The target was the lasso peptide biosynthesis B2 protein from Paenibacillus, or possibly one domain of it. The binder was a nanobody, numbered here sequentially along its chain rather than by an antibody scheme.

Target sequence: MTLEMPPEIFVMQKGTPMLQLIYALFLLREKKMNEVIEYSLKHKRLNPNLKKFINVTKKMLSVSNNSLINRHLELGCLKRSQILFYLACRYGVCVTLKVGFWHYYDSHNRKVLSGHAWVELDGEPYFESQSIKKYKVSFEAKN

Starting nanobody: QVQLQESGGGLVQPGGSLRLSCAASGTIFEFSILGWYRQAPGKERELVASITPGGLTRYAESVEGRFTISRDNVKNTLYLQMNSLKPEDTAMYYCRDKVYQSWGQGTQVTVSS

In silico complex, binder last:
């Protein structure tokens, strides 16, 4: 350990779930997917802590369900998946981030692509409320 | 400490029904990925059904349409409703928390005339 603890490590070890969520949102706010993955893998692991991972995840879902707070945070599936991947790396939880697409033809016979991002834990989609079977995976990252 | 305790197994005739229960403690149950597995003598343990926190379910082909997995987050209990039972369903049935990577002790289901 250096003579001083970096702010990120301090927050992730000692902060409340809300502070940890806000810090992750701030840290990742301008990063593209590849940058999120590289950054997360570089600082992969503190002491493994499944409980902290679950508790921050609970806070994220609670915030997503609050319409007033959600207006300011704009937690879509992509940002949510990035935060989950980052937190999994920091707390030593094995996950896979996936991005997939499926297509259909609209009423004017135009091809429409629909994208989705999610995280899998032990081969199962985590915190997804709808089936992800229709998506063809185009990108994945494991930690 | 995570603890998983199965119950509800027994002897039943072909075509009958059983409901398995798995009581859980020591986990944040509502955020667990939960599953039922089974192992017949001389065979490998296989997935029967799983359920995610979001409510997504998955079933082995051999049981789809006959078995239903469900969870009660208030009682911290996982269920498996087993209908139209067949002799090939005879096995030891295990509850698993896939997030905490924990197993129950198992409950025997025997389907025999």

The site combined a helical face, bearing Leu50, Ile54, Lys58 and Leu61, with Leu121 on a strand and an acidic, partly aromatic loop running from Asp122 to Ser131. In the starting design, CDR1 bridged helix and loop, CDR2 lay along the loop, and CDR3 reached both Leu50 and the acidic residues. All structures and outcomes described here were computed, and no binding was measured. Each step edited the parent, meaning the best design so far, and was compared with it.

The first step combined L56T in CDR2 with V99Y and Y100W in CDR3, and ranked far worse than the parent. The binder's Leu56 had lain against target Pro125 and Glu128 through Ser131, Val99 against Leu50, Leu121 and Tyr126, and Tyr100 against Leu50 and Ile54. The variant could not be placed reliably on the target, so the loss could not be traced to any one edit.

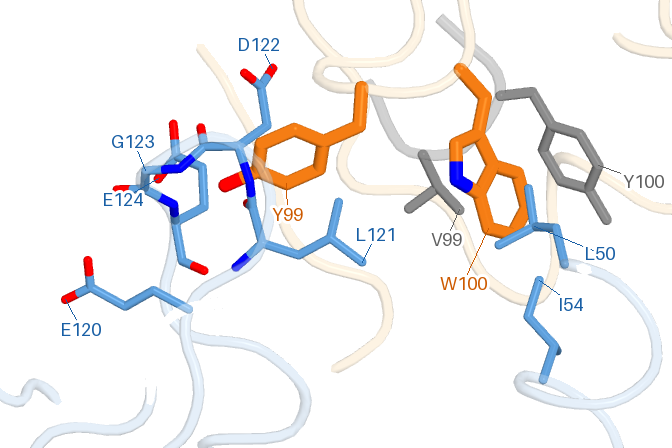
V99Y and Y100W overlaid on the parent's pose near target Leu50, Ile54 and Leu121, with old side chains gray, new ones orange and target residues blue. Throughout, dashed lines are the polar contacts of just the one model drawn; some don't hold up in repeat predictions, and the text doesn't count them.

With K98R in CDR3, predicted binding was stronger. The lysine had touched target Asp122 and Glu124 but formed a salt bridge only with Glu124. Arginine paired with both acids and hydrogen-bonded to the Asp122 backbone, probably because its broad guanidinium group can engage several acceptors at once. Although the binder's Glu30 lost its salt bridge to target Lys58, this variant became the parent.

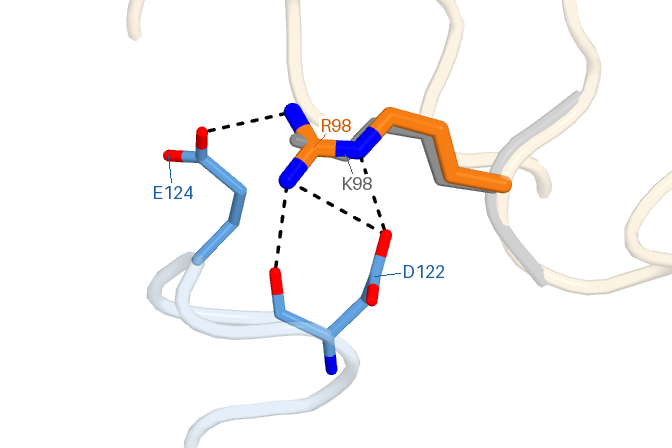
K98R beside target Asp122 and Glu124.

F31Y and I33L in CDR1, made together with R96F in CDR3, scored far below the parent. Phe31 had rested on target Ile54, Lys58, Leu61 and Phe127, and Ile33 on Leu121, Glu124 and Tyr126, while Arg96 only grazed Asp122. No dependable model of the complex emerged, leaving the individual effects unresolved.

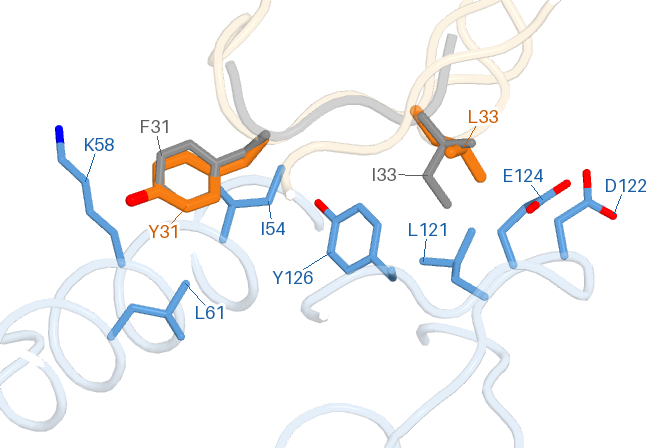
F31Y and I33L with target Ile54, Lys58, Leu61, Glu124 and Tyr126.

G54N in CDR2 left the ranking essentially unchanged. The glycine had scarcely reached target Glu128 and Ser129, whereas asparagine packed against both and against Phe127. Meanwhile, the binder's Leu56 lost contact with target Pro125. The position evidently had room for a side chain, but this small polar one brought no net benefit and was not kept.

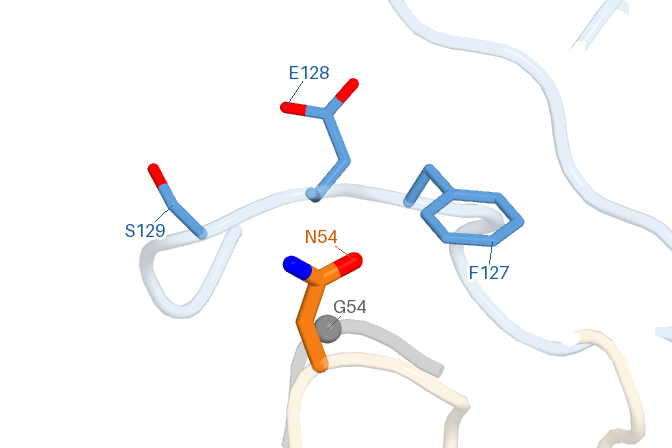
G54N next to target Phe127, Glu128 and Ser129.

V99F in CDR3 ranked worse. Phenylalanine kept the valine's contacts with target Leu50, Leu121 and Tyr126 and added Phe53 and Ile54, so the contacts alone did not explain the decline. One possibility is that the space between helix and loop suited a compact side chain and took a ring only with strain.

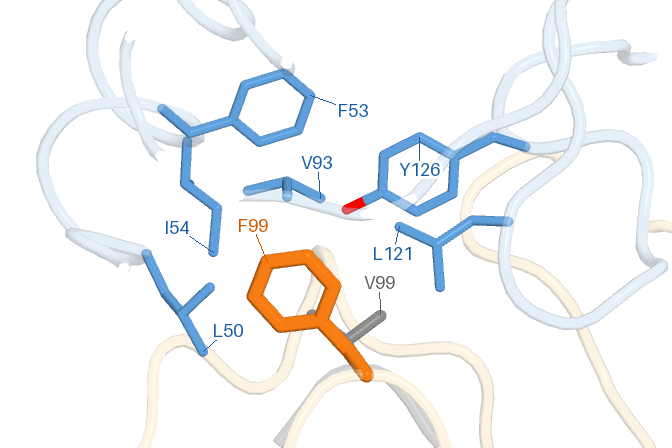
V99F among target Leu50, Phe53, Ile54, Leu121 and Tyr126.

S50V in CDR2 scored above the parent and was carried forward. The serine's hydrogen bond to target Glu124 gave way to packing between valine and the same residue. A glutamate has a nonpolar stem as well as a charged tip, and with basic binder residues already pairing with the tip, covering the stem may have been worth more than the hydrogen bond.

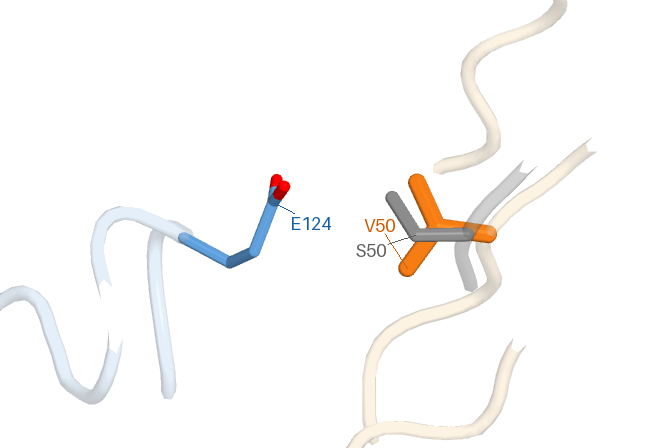
S50V against target Glu124.

The next step joined P53Q and G54F in CDR2 with the reversion R98K, and predicted binding was stronger. Gln53 kept the proline's contact with target Tyr126 and added a hydrogen bond to the Phe127 backbone. Phe54 filled the space beside the former glycine, packing on target Phe127, Glu128 and Ser129 and reaching Leu61 on the helix. Lys98 retained the arginine's interactions with Asp122 but not the salt bridge to Glu124, and the binder's Arg96 now paired with Asp122 too. Some contacts were lost, including the backbone hydrogen bond from Phe31 to target Tyr126. The gain belonged to the combination, and all three edits passed into the new parent.

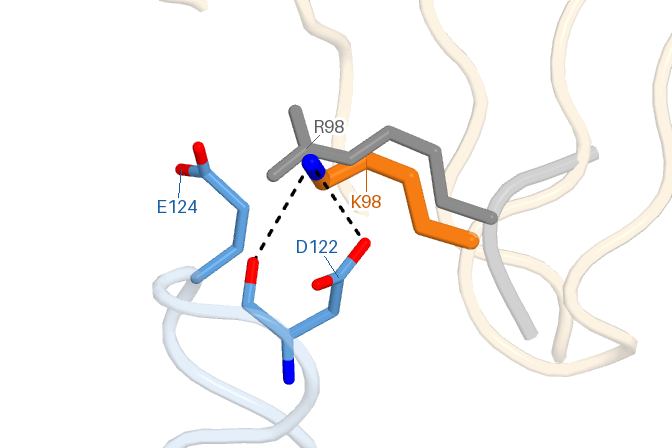
R98K beside target Asp122 and Glu124.

Shortening a CDR1 side chain with I33V ranked worse. Isoleucine had touched target Glu124 and Tyr126, but valine reached only Glu124, and the binder's Thr52 also came away from target Pro125. The extra carbon of isoleucine was probably needed to reach the tyrosine ring.

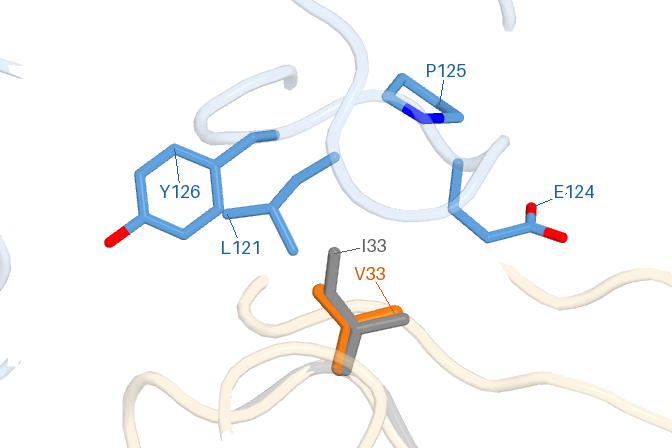
I33V near target Glu124, Pro125 and Tyr126.

F31D in CDR1 scored below the parent. Phenylalanine had covered Ile54, Thr57, Lys58 and Leu61 on the target helix. Aspartate formed a salt bridge with Lys58 and still touched Ile54, but gave up Thr57 and Leu61. Nearby, the binder's Glu30 lost its own bridge to Lys58, and Ile28 and Ile33 lost packing. The edit appeared to trade nonpolar cover for a charge pairing that the parent already had.

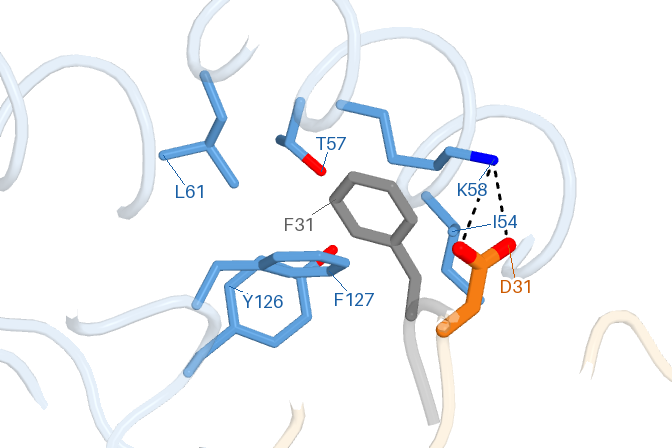
F31D facing target Ile54, Thr57, Lys58 and Leu61.

R96L in CDR3 ranked about level with the parent and was not adopted. The arginine's salt bridge to target Asp122 disappeared, and leucine made no lasting contact with the target. The binder's Gln101 gained a hydrogen bond to Asp122, which may have compensated. The bridge from Arg96 therefore seemed dispensable.

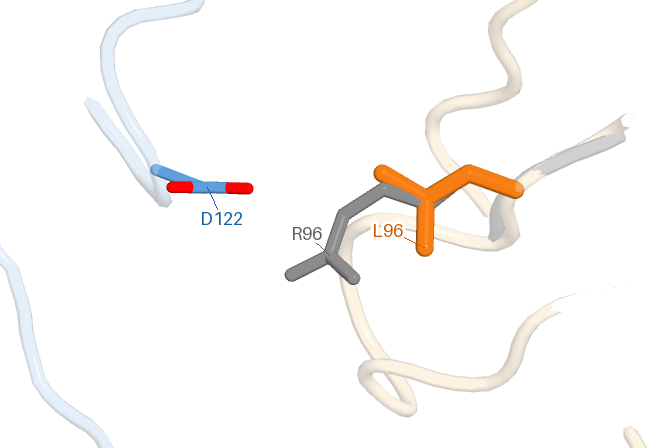
R96L near target Asp122.

When F54R in CDR2 was combined with V99M and Y100V in CDR3, predicted binding was weaker. Arg54 touched the same target residues as the phenylalanine and added a hydrogen bond to the Phe127 backbone, while Met99 extended the valine's contacts to target Ile54. Val100, however, lost the tyrosine's contact with target Ile54 and only brushed Leu50. Uncovering the helix, or placing a charge by Leu61, could have been costly, but the edits were not tested separately.

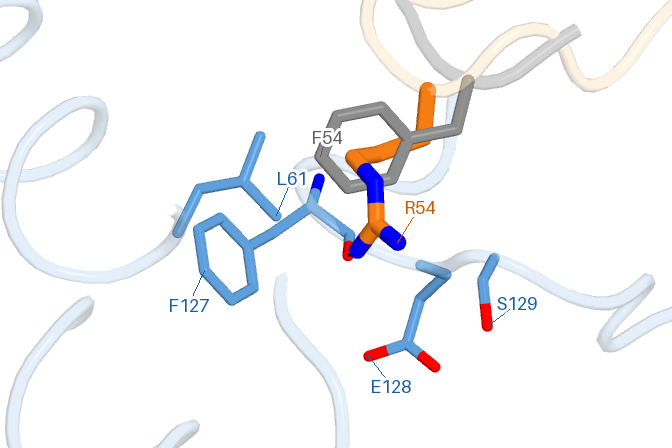
F54R with target Leu61, Phe127, Glu128 and Ser129.

The reversion Q53P in CDR2 ranked worse. Proline could not supply the glutamine's hydrogen bond to the target Phe127 backbone and made only marginal contact with Tyr126. The neighboring Phe54 also shifted from target Leu61 and Glu128 toward Tyr126. This single edit showed that Gln53 contributed in this parent, perhaps both through its own bond and by letting CDR2 seat the phenylalanine.

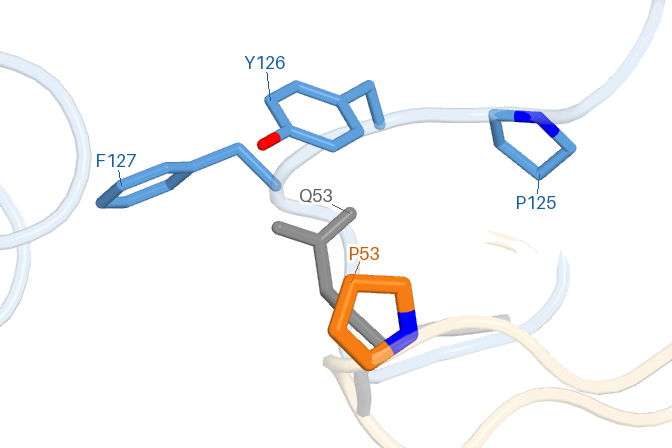
Q53P beside target Pro125, Tyr126 and Phe127.

L56K in CDR2 scored far below the parent. Leucine had packed along target Glu128, Ser129, Gln130 and Ser131, whereas lysine touched only Gln130 and formed no salt bridge with Glu128. The binder also lost the contacts of Thr52 with Pro125 and of Glu30 with Lys58. Polar as this stretch of the target was, it seemed to favor the close fit of leucine over a flexible, charged chain.

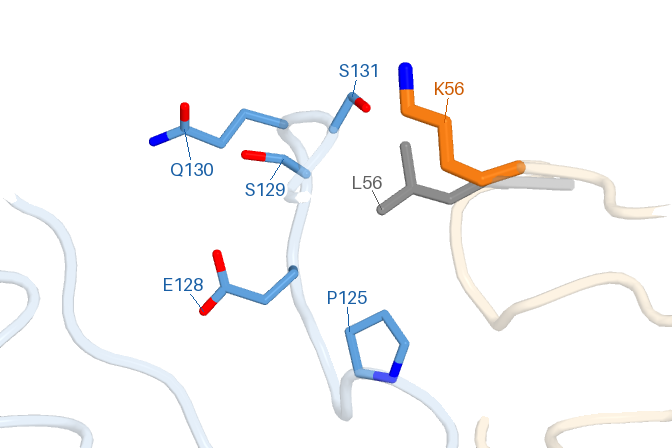
L56K along target Pro125 and Glu128 through Ser131.

T52V and L56F in CDR2, together with Y100G in CDR3, ranked far worse. Val52 hardly reached target Pro125, on which the threonine had packed. Phe56 kept Gln130 and Ser131 but lost Glu128 and Ser129, and Gly100 left target Leu50 and Ile54 largely uncovered. Each edit thinned the interface, and their shares of the loss could not be separated.

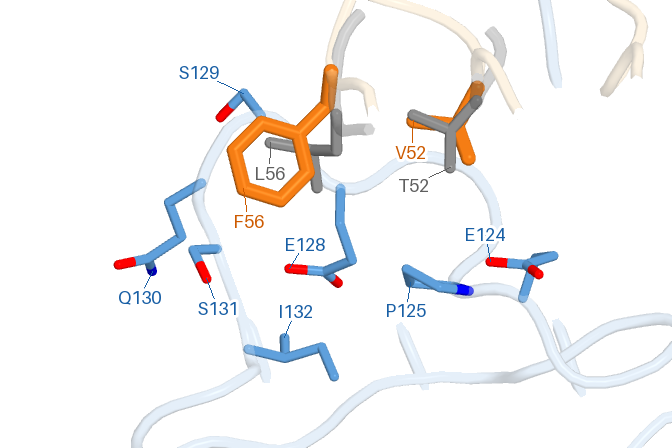
L56F and T52V with target Glu124, Pro125 and Glu128 through Ser131.

V50I in CDR2 scored much the same as the parent, which was retained. Isoleucine packed on target Glu124 as valine had, gaining no new partner, while the binder's Thr52 lost contact with Pro125. Valine was apparently large enough to cover the glutamate.

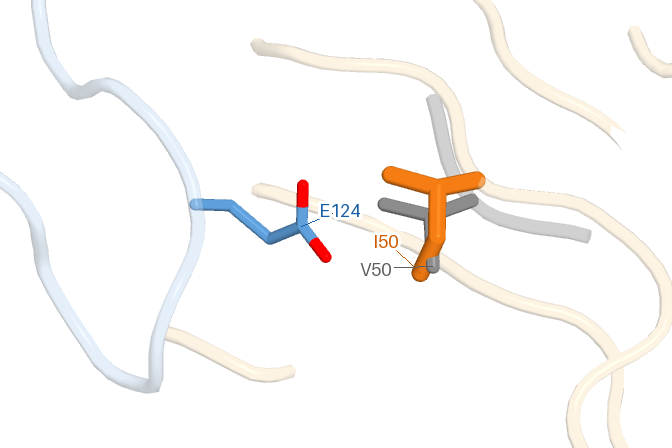
V50I against target Glu124.

The best design overall came from the seventh step and differed from the start by S50V, P53Q and G54F, with position 98 back at lysine. It ranked far better than the starting nanobody, and its interface was predicted with confidence.

Final nanobody: QVQLQESGGGLVQPGGSLRLSCAASGTIFEFSILGWYRQAPGKERELVAVITQFGLTRYAESVEGRFTISRDNVKNTLYLQMNSLKPEDTAMYYCRDKVYQSWGQGTQVTVSS

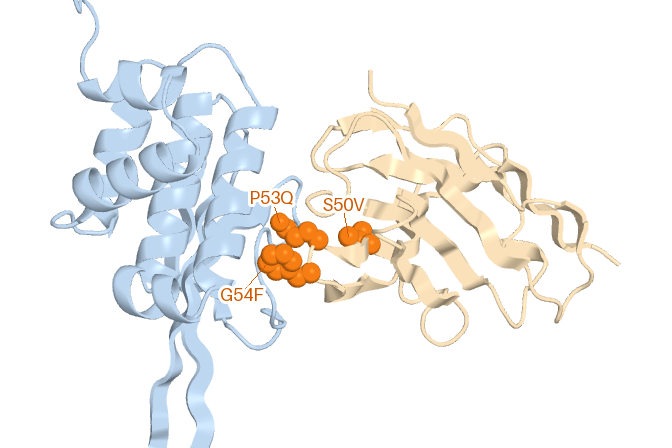
The final complex, with the target pale blue, the binder pale orange and side chains that differ from the start as orange spheres.

Taken together, the predictions favored nonpolar cover of the target helix, supplied by the binder's Ile28, Phe31, a compact Val99 and probably Tyr100, with Glu30 pairing with target Lys58. Along the target loop they favored Ile33 against Tyr126, valine or isoleucine at binder position 50 against Glu124, and Leu56 against Glu128 through Ser131. Gln53 bonded to the loop backbone, accompanied by Phe54 spanning loop and helix. Target Asp122 and Glu124 were met by the binder's basic Arg58 and Lys98; arginine at 98 had ranked better when tested alone in the starting design, while Arg96 was replaceable by leucine. The predictions disfavored aspartate at binder position 31, lysine at 56, a shorter side chain at 33, proline at 53 beside Phe54, and a bulky ring at 99. A new salt bridge or additional contacts did not ensure a better design, particularly where a well-fitted nonpolar side chain was given up to obtain them.